# A helical minibinder for methanethiol oxidase

A protein surface built largely from loops poses an awkward chemical problem. A binder has to cover its exposed nonpolar side chains without stranding the backbone groups and charges that lie among them. Here the surface belonged to methanethiol oxidase from *Caenorhabditis japonica*, possibly a single domain of it, and the binder was a 71-residue helical miniprotein.

Target sequence: MISTEWGSPNHIKEGFNPGHIAEKLYGNSVHIFDWEQKKHLQTIDLPMPQGALPLEVRYLHEPTSENAFVGCAFGSSIFRIHPDPQNPDKQTATLVAEIPSLKVTGWALPEMPALITDILISMDDRFLYVSCWLHGDIRQYDISDPAHPKLHSRVYVGGSV

Starting binder: NVAAAYNRMKQSVYDILERLGKGEISHREGKREFKELMDSTEREFANLGDPKAERQAMIILRPVNHLAFGQ

The predicted pose of the binder on its target:
């Protein structure tokens, strides 16, 4: 009798070997953990309002890269997480993109934020894709220089409902 | 009114996720609280009698629930 026991997922943070750091994203804070020691290392408070609800983090696929991107759902913005130049043992967050709200007539609310949901990094670490749930588009940023994402294209996939 | 209900919903989402991140509630507790928020928000908007606003509120809450809790 063979029973394959499929335990809890081992790949909670795909696309990044956190070997030494794991992240939790809540409120307007990003938390850095040492995965091997199971130890909280740092809290980064994102500036408000742009830092509201950082729900997704994606790391560059290159194992030696020290870059991650964070999508803030309510803030409708993207932050880059990277080593602090003033304190290399620590991480810092830099705002790298903001998506403005749109006025939408006939809706119950006066302005409609983008509501960033999913973010994805291409396998070659060249592009960041940002899903704007309420606006109904996907934004593609060229992140060949991770410090300066450049809007490359937008694809409208339709609004929710 | 609808704007006030929307702001209460957003504040509740923020409060749950902030407490989760601070370790004040567990992942399981946060998941339960969020489900309760979704249910109560649906009732509140239904009582306002604005089905467009109700649908919009649920359209916002569902992806947040999925991203935060894998629902």

All structures were predicted, and every binding outcome was computed from them rather than measured. The starting binder met the target with helices 1 and 3 and served as the first lead. Below, target residues are labelled as such, and all others are the binder's.

## The nonpolar surface around target L53, F74 and L134

The first design made the substitution I60R in helix 3, where the isoleucine had rested on target L134. The mutant was predicted to bind less avidly than the current lead. No reliable pose emerged, but a charged side chain plausibly suited this greasy spot poorly.

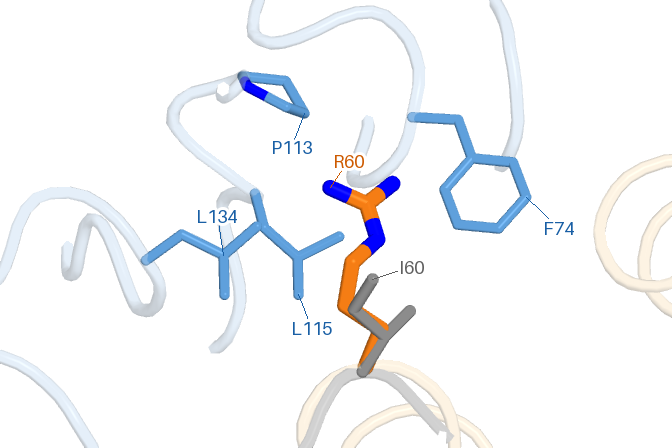
I60R overlaid on the lead's pose near target F74, P113, L115 and L134, with the old side chain gray, the new one orange and target residues blue. Each close-up shows one of several predicted models, with close polar atoms joined by dashes; the text counts only contacts that most of the models share.

L20W enlarged a helix 1 residue that only grazed target Y26. The variant was expected to bind less avidly than the current lead. Its placement was uncertain, and the indole may have been too bulky for this edge.

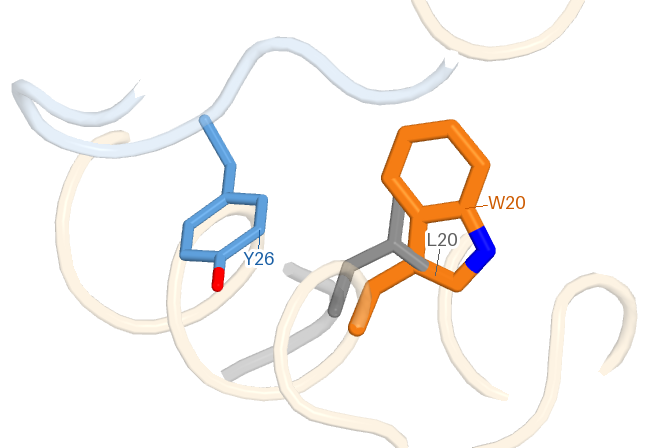
L20W beside target Y26.

The next design combined K10E, L17F and L67M. K10 had lain against target F74, L17 against target L53, and L67 against target L55, E56 and T117. The predicted effect on binding was essentially nothing, and the lead was retained. All three positions kept their partners, while F17 added target Y26 and M67 added target D118. V64 gained target L53, but P63 lost target T117. The extra contacts evidently brought no net benefit.

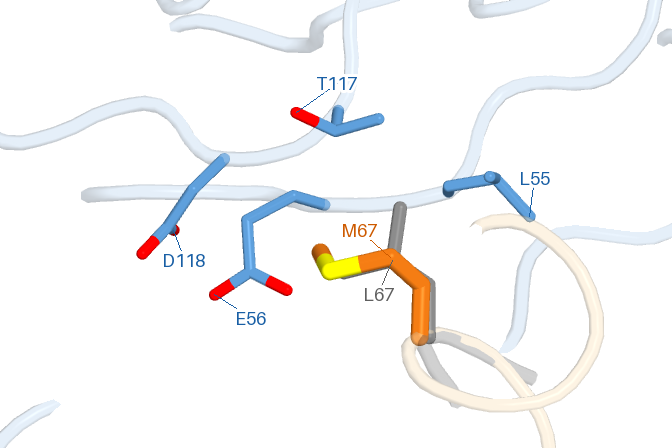
L67M among target L55, E56, T117 and D118.

Y14D, G21Y and P63F came together. Y14 had touched target G27 and L53 and hydrogen-bonded to target N28. G21 had skimmed target Y26 and H31, and P63 had sat on target T117 and W133. The set was predicted to be detrimental to binding and gave no dependable pose. Losing one aromatic ring or crowding in two others could each have been responsible.

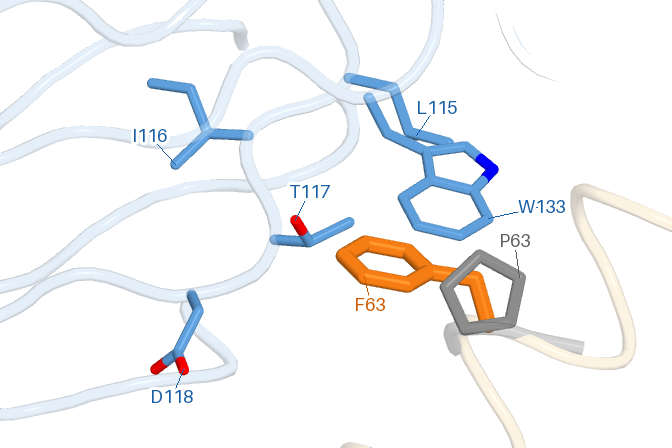
P63F overlaid on the lead's pose near target L115, T117, D118 and W133.

K10R, L17R and V64P altered residues that had met target F74, L53 and L55, respectively. By prediction, this variant probably bound far less strongly, and it could not be placed reliably. Both a charge against a leucine and a second consecutive proline in helix 3 were plausible causes.

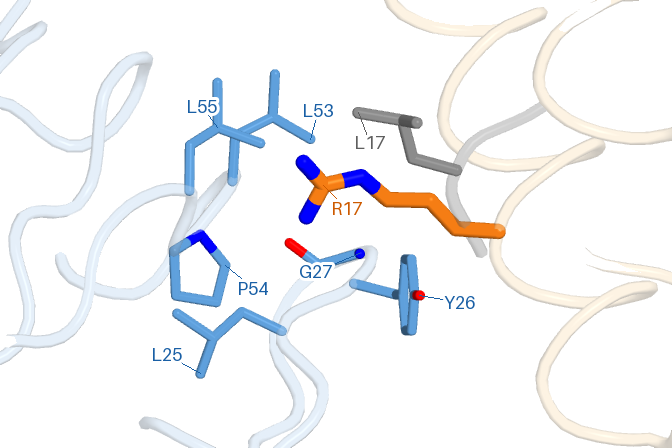
L17R overlaid on the lead's pose near target Y26, G27, L53 and L55.

## The flanks at target L109 and W133

Y6W replaced the helix 1 tyrosine that leaned on target L109. The mutant was predicted to bind far less avidly than the current lead. With no trustworthy pose, the cause could only be inferred: the position may have needed tyrosine's particular shape or its hydroxyl.

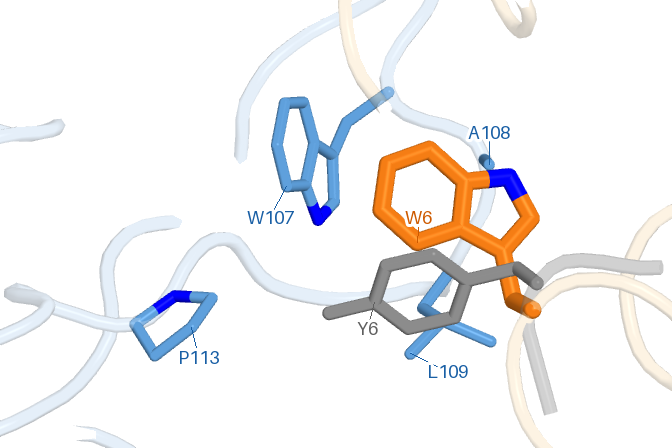
Y6W near target W107, A108, L109 and P113.

V13A, E18D and V64D followed. V13 had contacted target F74, E18 had brushed target G27, and V64 had contacted target L55. The variant was expected to bind far less avidly, and its pose was unresolved. A carboxylate against a leucine was an obvious suspect, though the smaller residue at 13 might also have cost packing.

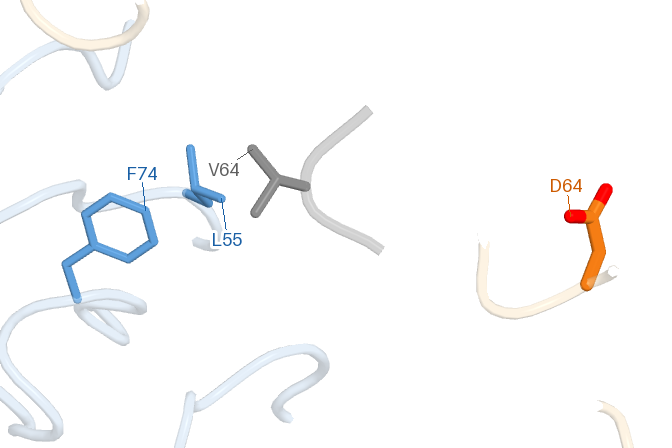
V64D overlaid on the lead's pose near target L55 and F74.

Another design changed helix 3 with A53F, I59M and L67W. A53 had just reached target A108, the backbone of I59 had hydrogen-bonded to target W133, and L67 had covered target L55, E56 and T117. The computed effect was to reduce binding, with no settled pose. The two large rings may have overfilled the interface.

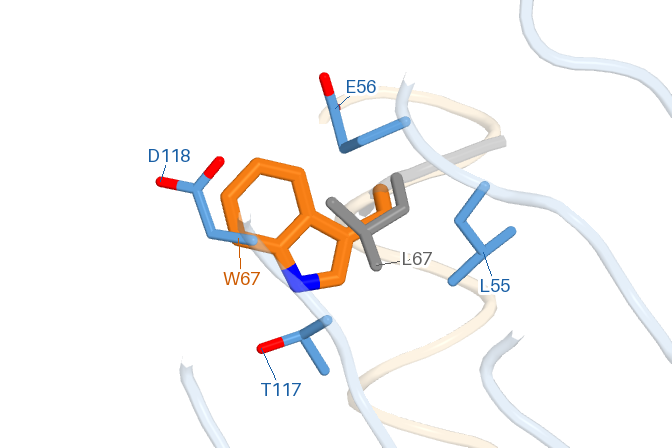
L67W among target L55, E56, T117 and D118.

Y6R returned to the tyrosine on target L109. It was predicted to be detrimental to binding, though less so than tryptophan had been, and again the pose was uncertain. Together the two results suggested that neither a larger ring nor a long cation could stand in for the phenol.

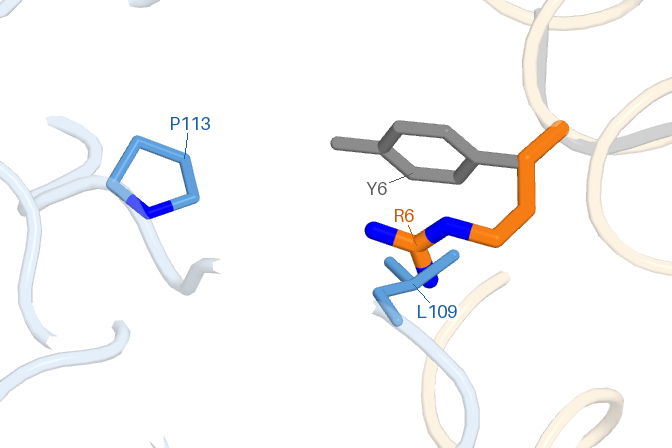
Y6R overlaid on the lead's pose near target L109 and P113.

I59M was then made alone, at the residue whose backbone bonded to target W133. By prediction it probably bound more strongly, and it became the current lead. M59 now lay against target W107, while the backbone bond disappeared, as did the contacts of I60 with target L134 and of P63 with target T117. The longer, unbranched side chain seemed to reach the indole and reseat the binder. The earlier loss with I59M therefore likely came from A53F, L67W or the combination.

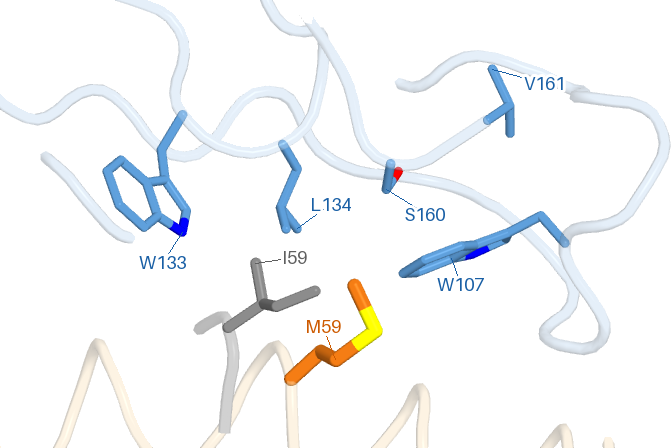
I59M among target W107, W133, L134, S160 and V161.

## The helix faces and the rim at target Y26

R8K, M59L and P63A were applied to this new lead. R8 had no persistent target contact, M59 lay on target W107, and P63 now met target L115. The mutant was predicted to bind far less avidly and lacked a reliable pose. Leucine may have lacked methionine's reach, but no substitution was isolated.

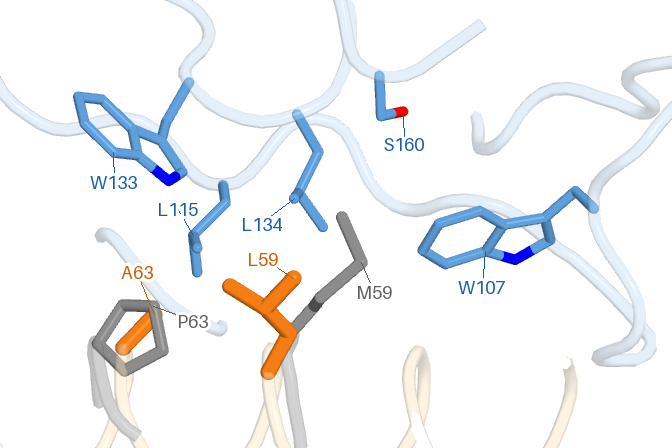
M59L and P63A overlaid on the lead's pose near target W107, L115, W133 and L134.

E54K reversed a helix 3 charge that made no lasting contact with the target. The variant was expected to bind less avidly than the current lead. K54 also stayed clear of the target, and I60 regained target L134, so the contacts did not explain the loss.

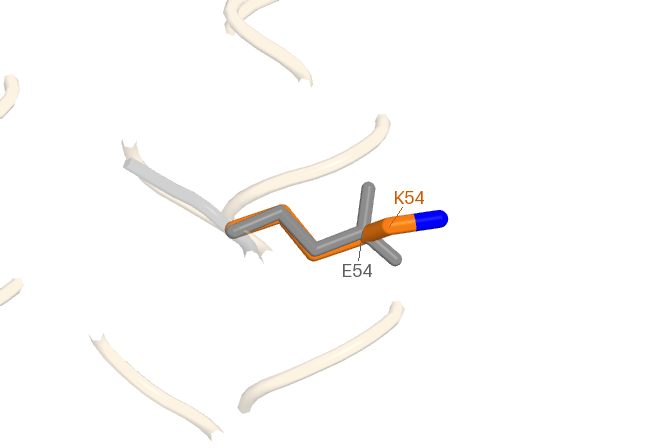
E54K with the earlier binder overlaid on the new pose, and no target residue near enough to draw.

Y6E, L20M and L67E came next. In the current lead, Y6 lay along target L109, P110 and E111 and hydrogen-bonded to that glutamate. L20 touched target Y26, and L67 touched target L55. The predicted effect was to reduce binding sharply, leaving no credible pose. One new carboxylate would have faced an acid and the other a leucine, and either could have been costly.

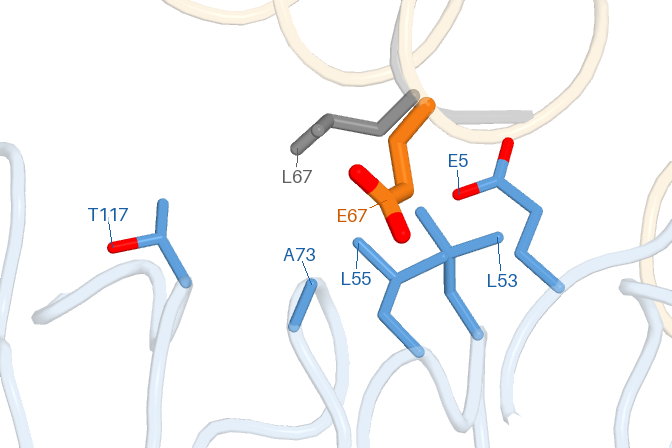
L67E overlaid on the lead's pose near target E5, L53, L55, A73 and T117.

L20K changed only the leucine on target Y26. It was predicted to be detrimental to binding. K20 made no stable contact and the binder shifted, bringing E18 onto target Y26, M59 onto target S160 and V64 onto target L55. Taken with L20W, this suggested that the rim preferred a medium-sized nonpolar residue.

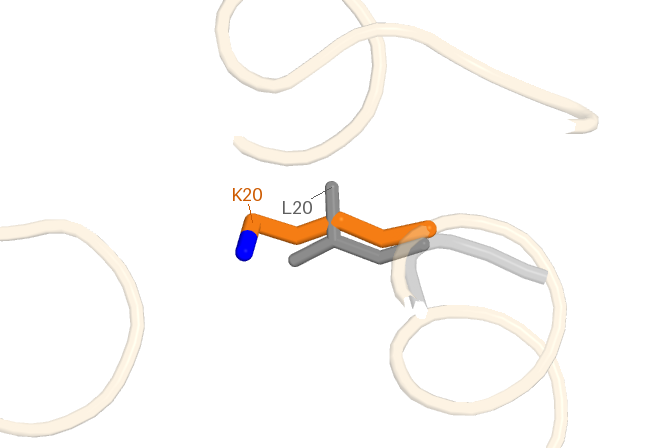
L20K with the earlier binder overlaid on the new pose, and no target residue near enough to draw.

Y14K, L17K and V64E all involved residues around target F74. Y14 also covered target M48, P49 and A52, and L17 covered target G27 and L53. By prediction, the variant probably bound far less strongly, and no pose was well defined. Burying three charges in this nonpolar patch would likely have carried a heavy desolvation cost.

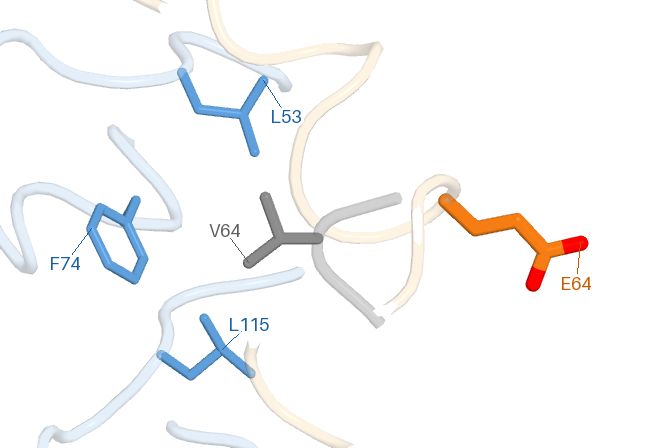
V64E overlaid on the lead's pose near target L53, F74 and L115.

G21S, H27R and N65R lay at the periphery. G21 had skimmed target G27, N28 and S29, H27 in helix 2 had touched target Y26, and N65 had no regular partner. The mutant was predicted to bind less avidly than the current lead. S21 picked up target Y26, but neither arginine engaged the target. Losing the histidine's contact or filling the space beside the glycine may have mattered.

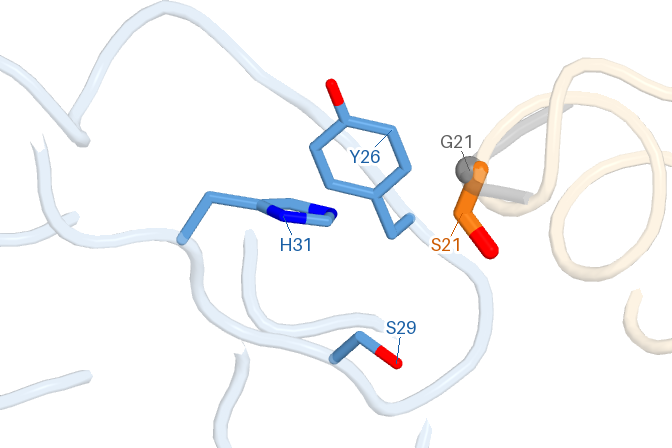
G21S near target Y26, S29 and H31, with the earlier binder overlaid on the new pose.

## The loop from target G106 to P113

Q56N, A57V and I60Q all faced this loop. Q56 had lain along target W107, A108 and L109 and hydrogen-bonded to the backbone of target G106 and A108. A57 had grazed target L109, and I60 had rested on target W107 and P113. The variant was expected to bind far less avidly and had no dependable pose. Asparagine may have been too short to reach the backbone, or glutamine, like arginine earlier, too polar for position 60.

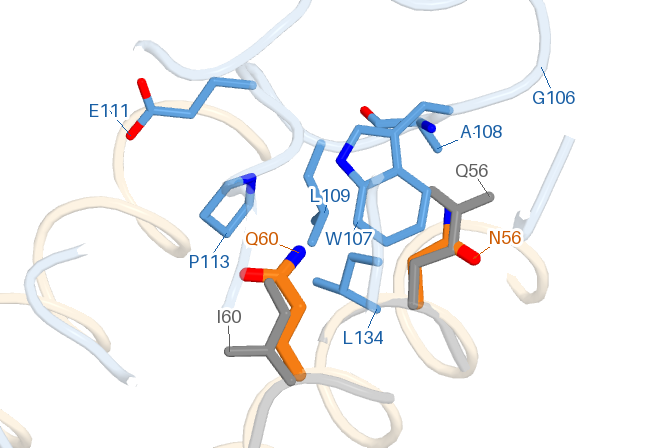
Q56N and I60Q overlaid on the lead's pose near target G106, W107, A108, L109 and P113.

K10S removed the lysine that now formed a salt bridge with target E111. The computed effect was to reduce binding greatly, and the pose became uncertain. Losing the bridge was a likely cause. However, K10E had been tolerated alongside other changes in the starting binder, where position 10 lay on target F74, so side-chain length may have counted as well as charge.

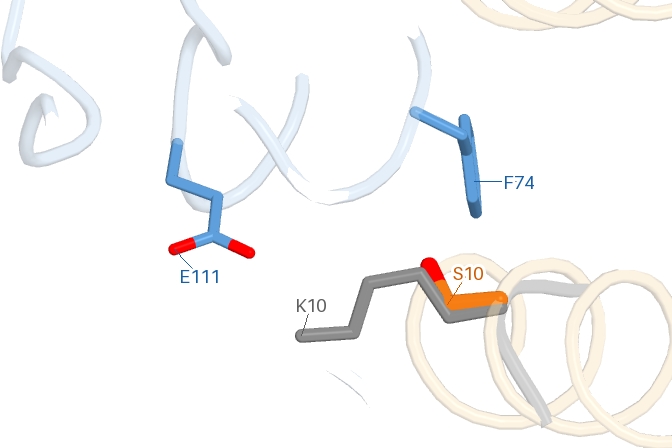
K10S overlaid on the lead's pose near target F74 and E111.

V13T, Q56E and P63A were made together. V13 had touched target F74, Q56 had bonded to the backbone of target G106 and A108, and P63 had met target L115. The set was predicted to be highly beneficial for binding and became the current lead. T13 kept target F74, and A63 moved onto target W133. E56 kept its packing and now bonded to the backbone of target A108 and L109, while K52 bonded to the backbone of target G106 and A57 settled on target L109.

A carboxylate may have suited the loop's amide groups, and removing proline may have regularized helix 3, but the credit could not be divided. P63A had also appeared in a much poorer design, so it did not guarantee a gain.

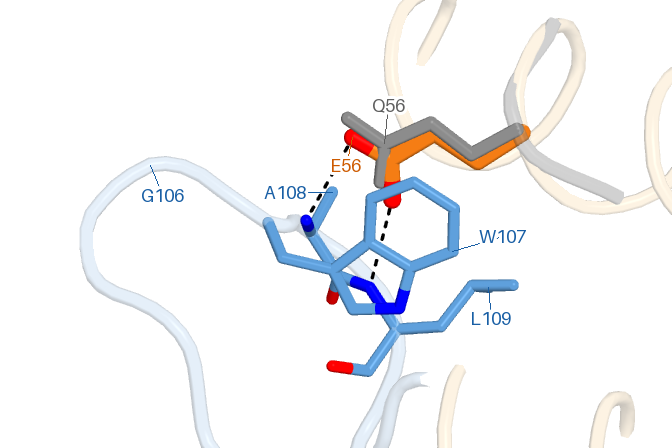
Q56E beside target G106, W107, A108 and L109.

## The whole interface

The best design overall carried I59M together with V13T, Q56E and P63A. It had a confidently modelled interface and was predicted to bind far better than the starting binder.

Final binder: NVAAAYNRMKQSTYDILERLGKGEISHREGKREFKELMDSTEREFANLGDPKAEREAMMILRAVNHLAFGQ

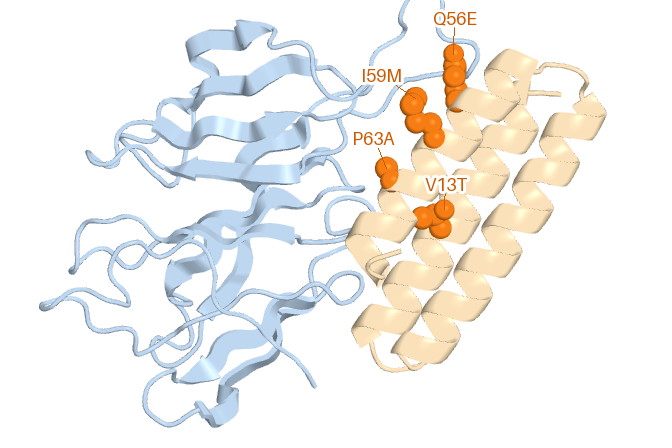
The final complex, with the target pale blue, the binder pale orange and the side chains that differ from the start as orange spheres.

The predictions favored a binder that gripped the target's G106–P113 loop with both helices. From helix 1, that meant tyrosine at 6 along target L109 to E111, and lysine at 10 paired with target E111. From helix 3, it meant methionine at 59 on target W107, the only gain traced to a single substitution, and nonpolar isoleucine at 60 on target P113. The best design also had glutamate at 56 and lysine at 52 bonding to the loop's backbone, and a small alanine at 63 against target W133.

Over target M48, L53, L55 and F74, the predictions favored uncharged cover from T13, Y14, L17, V64 and L67, although this evidence came from combined substitutions. At the rim they favored leucine at 20. They argued against charges on the nonpolar patches, tryptophan at 6 or 20, and a short side chain at 10, and they showed that even a position without target contact, such as 54, could not be assumed free to change.